Researcher: The target is a bacterial transcriptional activator domain-containing protein.

Target sequence: MERFIHKKADPNEIPIIFVRDMNGNIQKKVSVNEWNNQYSPASLDLLEIKLYRQALTYYSEQNYEKAIDLLKFLIQQTGYTHFEYIERLATIYRKIEEPTKEYQLLASVLASAELIGIPTGLIRKMERRINQLKTSF

Starting minibinder: MSEEARELLRQGAFIVENGSPDYRERFHDLEEEVSSKDDDEFSDDDILEDIVEILLDLMKEDSQ

The predicted pose of the binder on its target:
Amino acid sequence: MERFIHKKADPNEIPIIFVRDMNGNIQKKVSVNEWNNQYSPASLDLLEIKLYRQALTYYSEQNYEKAIDLLKFLIQQTGYTHFEYIERLATIYRKIEEPTKEYQLLASVLASAELIGIPTGLIRKMERRINQLKTSF
Amino acid sequence: MSEEARELLRQGAFIVENGSPDYRERFHDLEEEVSSKDDDEFSDDDILEDIVEILLDLMKEDSQ
């Protein structure tokens, strides 16, 4: 079985998993959400919940580096389908005055919006924020 | 070991299954350490912290 790996933000990359057989041959492509629902053990919900709470704890302690790292992991693991992780990460980048990283995050998410099924209201929110960031550069 | 800790270790093992041998070995060592100790010597928060460190190191390796 193969874990999803998202190596860096790139507007043309889509967060998908290659389902492989025992020999490593690709059988099909699925979203991370489909992977977690069909191929993973019973649930990753417990670990995911604990990691998110730990990321919020690091954030409250102003340990932004560890909070960012955990949120990046969570976003990659869930294939951008848990939008609260994306919003939290964007908020942190805004708070620590890293507008280029916030822009890159939101642009990457919007580039994959149709594949990952982002709600229209959230798309509009991210587009508004991207436009604000463009005028602030 | 608590049932919650056992589930955390199982979920972590799934995530590192296709990682490098070093991460699989580190996680296997953690599983053996947790399994070999009395329940009152090991807290669920300690286990979570160790899992977090392994996963964060894995993410940094993948991002390089």

Modeller: Every structure and binding effect discussed here is a computed prediction, with none measured.

Researcher: What does E7Q+L55K do to the binder in the first trial?

Modeller: It is predicted to weaken binding, so the starting design remains the running best. Binder E7, in helix 1, originally rests against target L46, and L55, in helix 3, against target L51 and F73. The variant cannot be placed reliably on the target. A charged lysine facing those hydrophobic residues is the likelier problem, though the two mutations are not separated.

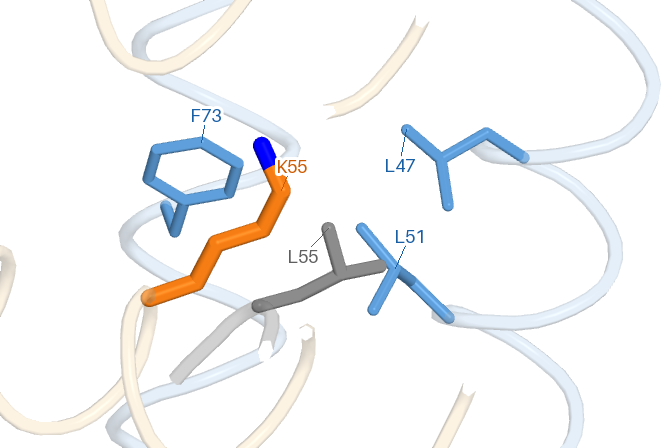
L55K beside target L47, L51 and F73, with the old side chain gray, the new one orange and target residues blue. In every panel, a dashed line is a polar contact in that particular model; the text goes by what most predictions agree on, which may be fewer bonds.

Researcher: How about L55N+M59D, both in helix 3?

Modeller: The pair scores below the starting design and is dropped. Again, no dependable bound arrangement emerges. Binder L55 and M59 both lie against target F73, with M59 also meeting K72. Short polar side chains probably cover that aromatic ring poorly.

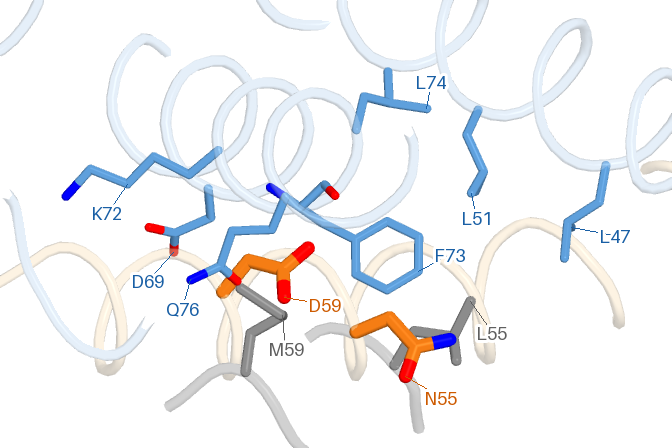
L55N+M59D overlaid on the earlier design's pose, near target L51, K72 and F73.

Researcher: What happens with M59Q+D62R, toward the end of that helix?

Modeller: The modelled interface improves, making this the running best. Binder Q59 keeps methionine's contacts with target K72 and F73 and adds a hydrogen bond to Q76. Position 62, previously without a steady partner, now hydrogen bonds to target Q77, and the binder shifts. Long side chains with polar tips seem to suit this area, though either mutation could account for the gain.

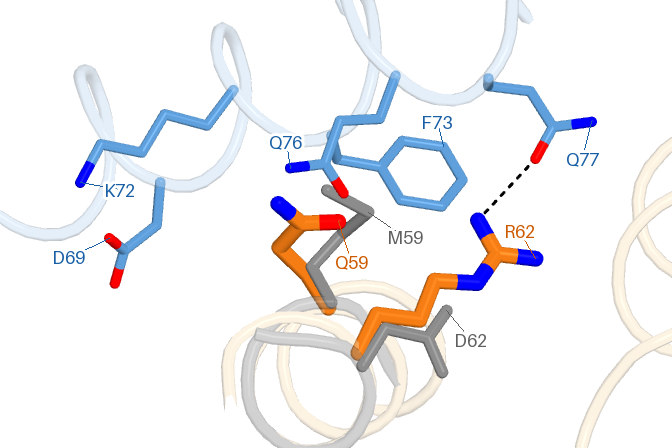
M59Q+D62R near target K72, F73, Q76 and Q77, with the old binder overlaid on the new pose.

Researcher: And the neighboring K60R?

Modeller: It is predicted to strengthen binding and is carried forward. Binder K60 only grazes target D69, whereas arginine forms a salt bridge with it. Both are positive, so the advantage probably comes from arginine's reach and its broad guanidinium group, which pairs well with a carboxylate. The binder also moves, bringing its F14 against target S40 and P41.

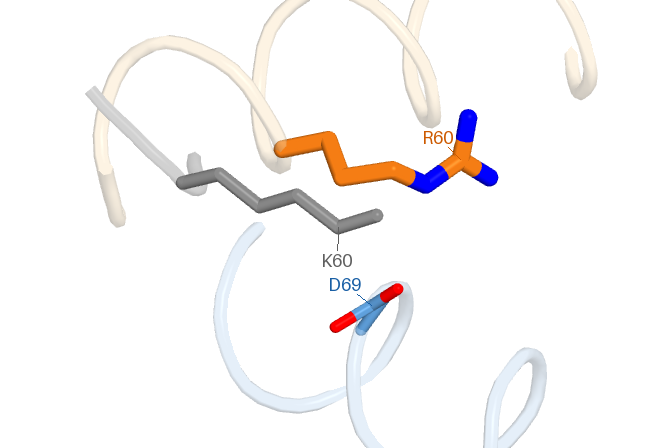
K60R beside target D69.

Researcher: What does G12A+F14E do in helix 1?

Modeller: The modelled interface deteriorates, and the running best stands. Binder position 12 only brushes target L47 before and after. Position 14 trades packing against target S40 and P41 for a hydrogen bond to S43, while binder L56 loses contact with target K66. An exposed hydrogen bond may not repay the lost packing, but neither mutation is tested alone.

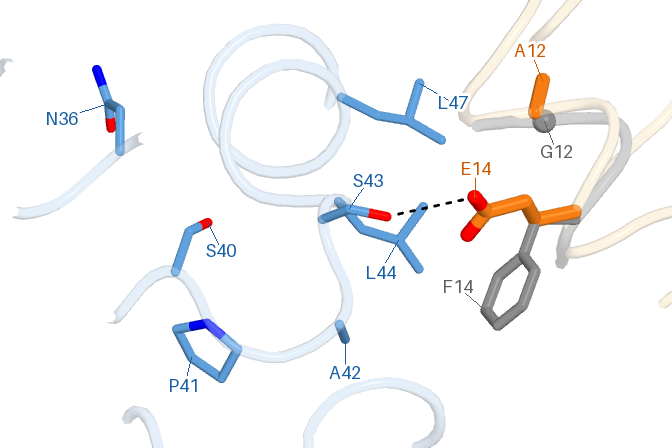
G12A+F14E near target S40, P41, S43 and L47.

Researcher: How does L56I fare, in helix 3?

Modeller: It scores above the running best and replaces it. Both side chains sit against target K66, D69 and L70. Elsewhere, binder R60 gains packing against target D69, while F14 and Q59 give up some contact. Isoleucine branches closer to the backbone and may fit this spot better, although its unchanged partners do not explain the gain.

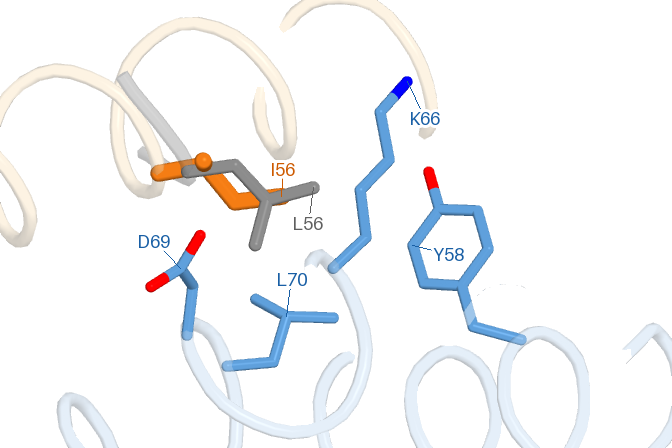
L56I among target Y58, K66, D69 and L70.

Researcher: What about Q59T?

Modeller: This mutation is predicted to be harmful, so glutamine stays. Threonine still meets target K72 and F73, leaving no obvious explanation in the contacts. It is shorter and generally less favorable in a helix, and either property could matter.

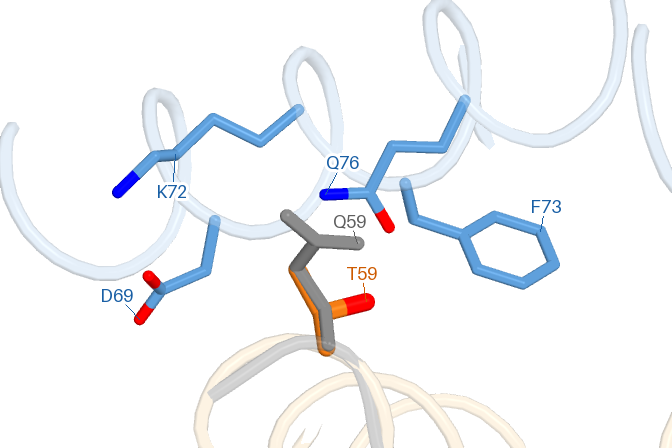
Q59T near target D69, K72, F73 and Q76.

Researcher: What comes of F14P in helix 1?

Modeller: It is predicted to be harmless, but offers no advantage and is not kept. In the running best, binder F14 now leans on target Y39 and L44, while proline has no lasting partner. Since proline also tends to disturb helices, its tolerance suggests that the interface depends little on this phenylalanine.

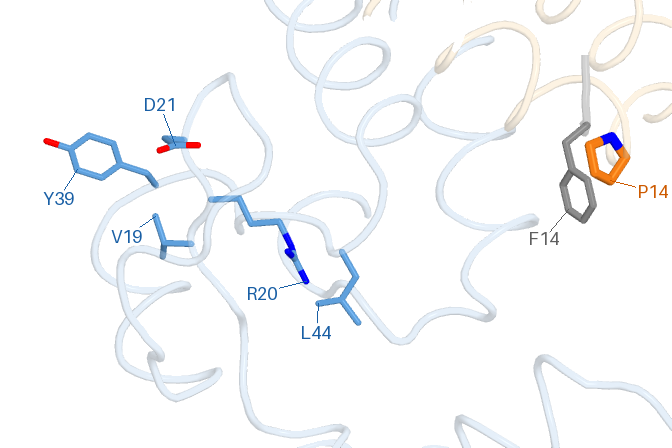
F14P near target D21, Y39 and L44.

Researcher: And F14I+G19A, in helix 1 and the following loop?

Modeller: Together they are predicted to improve binding, and both are kept. The contacts do not show why. Binder I14 loses phenylalanine's packing against target Y39 and L44, and position 19 has no consistent contact in either form. An effect on the binder's own shape, such as a less flexible loop, is possible.

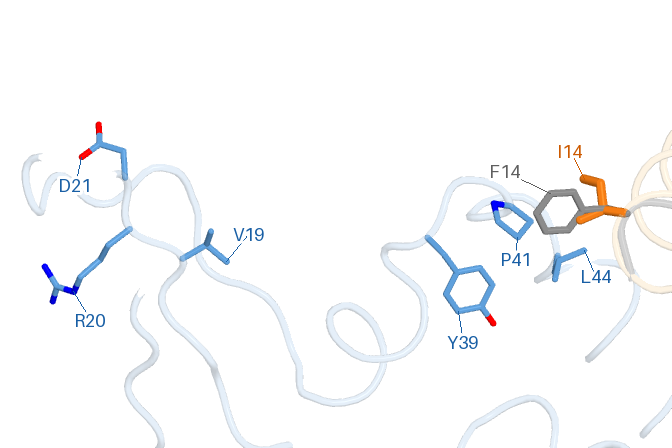
F14I near target Y39, P41 and L44.

Researcher: What is the result of E49D+L55E+R62V, all in helix 3?

Modeller: It scores far below the running best and is discarded. The variant has no reliable placement on the target. Beforehand, binder E49 has no steady partner and R62 only skims target F73 and Q76, whereas L55 nestles against L51 and F73. Suspicion therefore falls on the charge at 55. Lysine, asparagine and glutamate there all coincide with an uncertain pose, though always alongside other mutations.

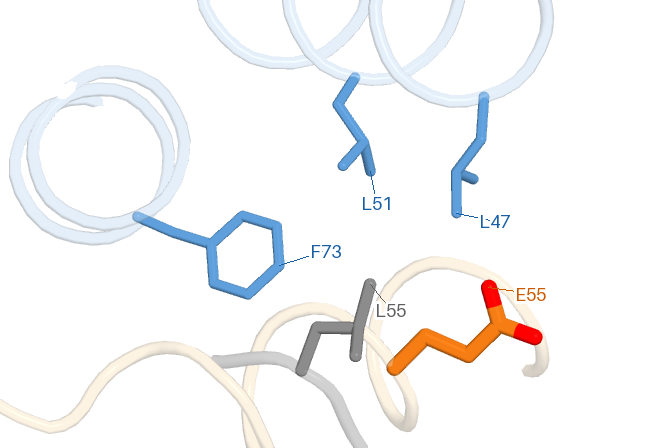
L55E overlaid on the earlier design's pose, beside target L47, L51 and F73.

Researcher: How does L8F+R62H compare?

Modeller: The modelled interface deteriorates sharply, so neither is retained. Binder L8, in helix 1, fits against target L46, L47 and K50, and phenylalanine loses L47. Position 62 makes only glancing contact either way. The rigid ring may fit poorly where leucine sits, and a salt bridge gained between binder E53 and target K66 does not rescue the pair.

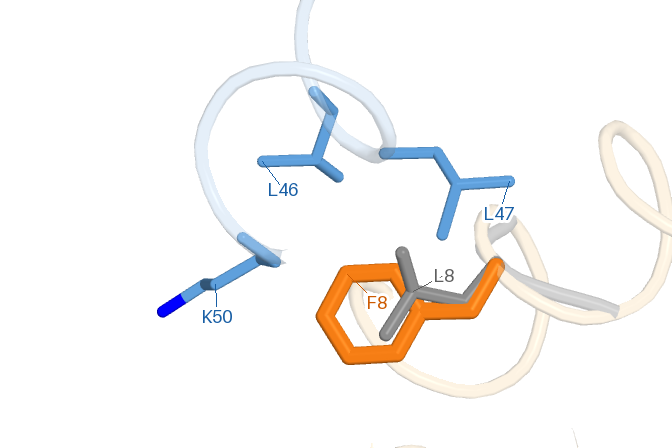
L8F beside target L46, L47 and K50, with the old binder overlaid on the new pose.

Researcher: What about E4Y+Q11I, along helix 1?

Modeller: This pair is predicted to impair binding greatly and is set aside. Binder Y4 still touches target L46, but replaces glutamate's salt bridge to K50 with packing and a hydrogen bond. Binder Q11 hydrogen bonds to the backbone of target S43 and L47. Isoleucine stays against both but cannot make those bonds, and it loses L44. Binder L8 also slips off target K50. Packing seems a poor substitute for these polar interactions, though each mutation's share is unknown.

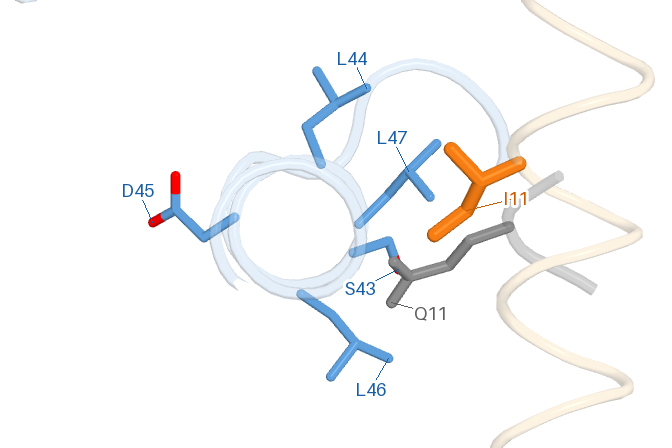
Q11I beside target S43, L44 and L47.

Researcher: What does V52A+S63D do in helix 3?

Modeller: It is predicted to be helpful and becomes the running best. Binder V52 presses against target Y58 and L70, which the smaller alanine scarcely reaches. Binder S63 has no regular partner, while aspartate forms a salt bridge with target K72, despite lying near the similarly charged D69. Binder E53 also gains a salt bridge to target K66, as R60 loses one to target E65. The new charge pairs may outweigh these losses, or alanine may let the helix settle differently.

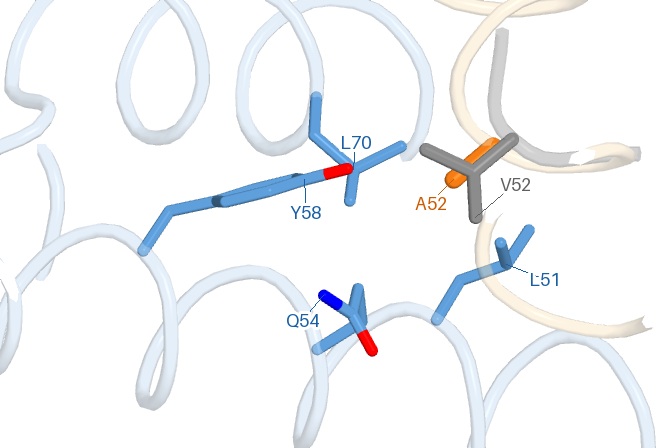
V52A among target L51, Q54, Y58 and L70.

Researcher: And G12V+Q59I?

Modeller: That variant scores below the running best, which stays in place. Binder V12 makes fuller contact with target L47 than glycine does, and I59 adds target D69 to its packing against K72 and F73. The extra contacts do not explain the decline. Valine might crowd the interface, or isoleucine might suit the charged surroundings less well than glutamine.

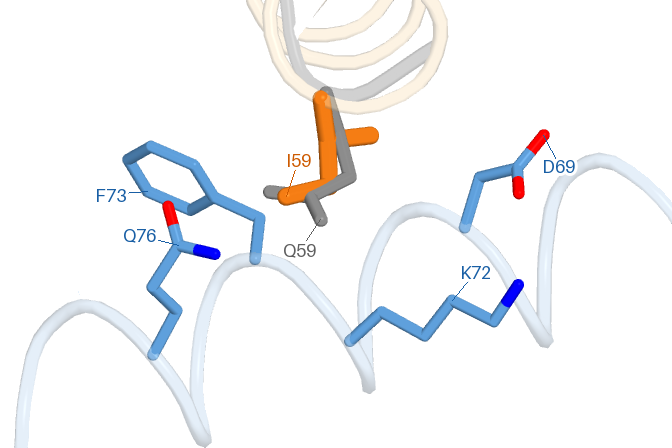
Q59I near target D69, K72 and F73, with the old binder overlaid on the new pose.

Researcher: What follows from R60W+D63N?

Modeller: Binding is predicted to weaken substantially, and both mutations are dropped. Binder W60 offers target D69 a hydrogen bond in place of a salt bridge. Binder N63 loses the salt bridge to target K72 and merely brushes Q76. Binder L55 and I56 also lose target L51 and K66, respectively. Together, this suggests that complementary charges hold down this end of helix 3.

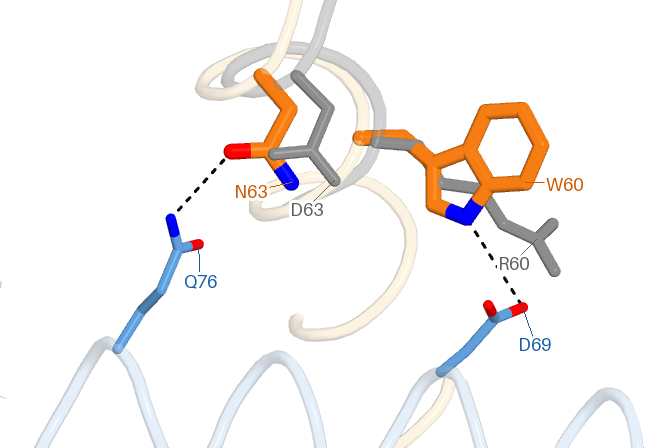
R60W+D63N near target D69 and Q76, with the old binder overlaid on the new pose.

Researcher: How does Q59N do?

Modeller: It is predicted to impair binding, so Q59 remains. Asparagine keeps target F73 but loses K72, and binder L55 loses target L51. With the same amide on a chain one carbon shorter, it points to a need for reach, which would also fit the threonine result.

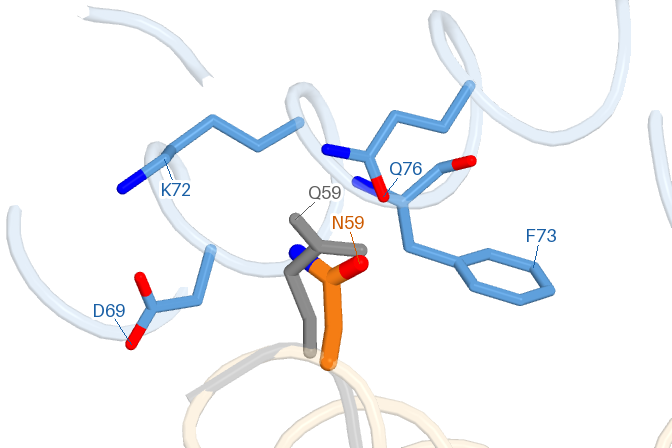
Q59N near target K72, F73 and Q76, with the old binder overlaid on the new pose.

Researcher: What about G12A+D45Q+D50G, across helices 1 and 3?

Modeller: The modelled interface improves, and all three are carried forward. Binder Q45 gains a hydrogen bond to target Q54, where aspartate has no steady contact. Position 12 still only grazes target L47, and position 50 remains without a partner. Binder E4 gains packing against target L46 and K50, while L55 loses L51. The new hydrogen bond is a plausible contributor, but it is not isolated. G12A also appears in an earlier, unfavorable pair, so its own effect is unclear.

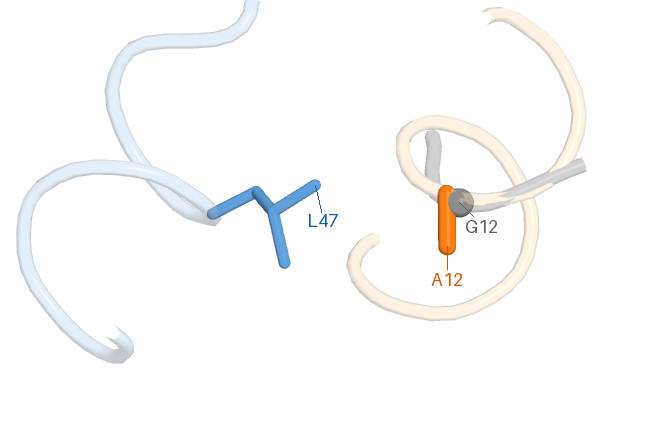
G12A beside target L47, with the old binder overlaid on the new pose.

Researcher: And E7I+R10E, in helix 1?

Modeller: It scores about level with the running best and is not adopted. Binder position 7 touches target L46 with either side chain, and position 10 has no persistent contact with either charge. Binder I14 loses target L44 at no evident overall cost. Both mutated positions appear tolerant, at least in this combination.

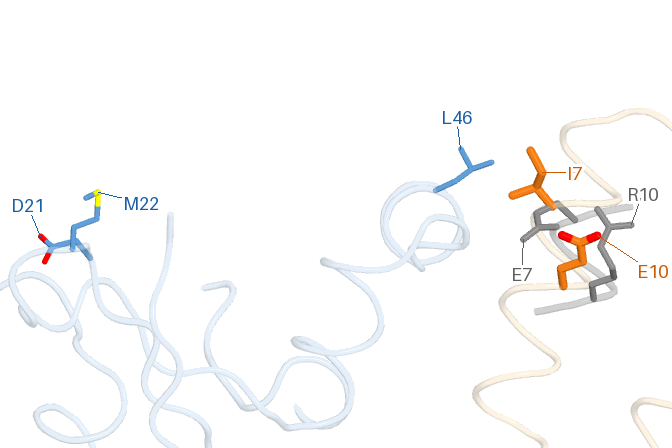
E7I+R10E near target D21, M22 and L46.

Researcher: Which design is best overall?

Modeller: The one carrying G12A+F14I+G19A+D45Q+D50G+V52A+L56I+M59Q+K60R+D62R+S63D. It scores far above the starting design, and its interface is predicted with confidence.

Final sequence: MSEEARELLRQAAIIVENASPDYRERFHDLEEEVSSKDDDEFSDQDILEGIAEILIDLQRERDQ

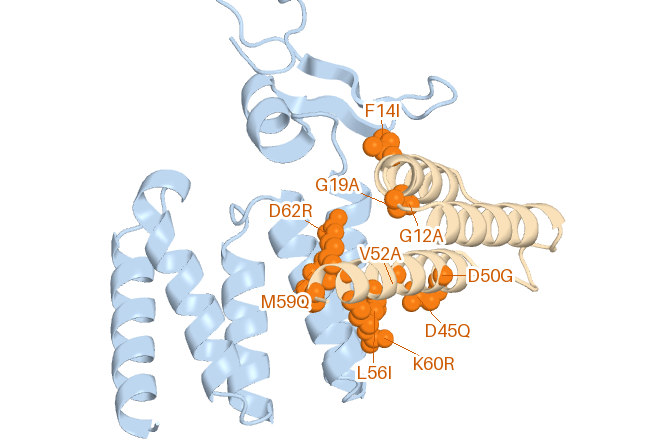
The final complex, with the target pale blue, the binder pale orange and side chains that differ from the start as orange spheres.

Researcher: What does this target want from a binder?

Modeller: The predictions favor two helices with well-fitted aliphatic side chains, bordered by specific polar partners. On binder helix 1, that means leucine at 8 against target L46, L47 and K50, glutamate at 4 pairing with K50, and glutamine at 11 bonding to the L47 backbone. Binder I15 meets target L44, F73 and Q77, though no trial varies it.

On helix 3, they favor leucine at 55 against target F73 and isoleucine at 56 against target Y58, K66, D69 and L70. Glutamine at 59 spans target K72 and F73, and glutamine at 45 reaches target Q54. Charges should be complementary, with binder E53, R60 and D63 facing target K66, D69 and K72, respectively. Single mutations give the clearest support for I56, Q59 and R60, while positions 7, 10 and 14 look more permissive.

The predictions argue against shortening binder position 59. From combined mutations, they also disfavor polar or charged residues at 55, an aromatic ring at 8, hydrophobic replacements at 4 and 11, and removing the charges at 60 and 63.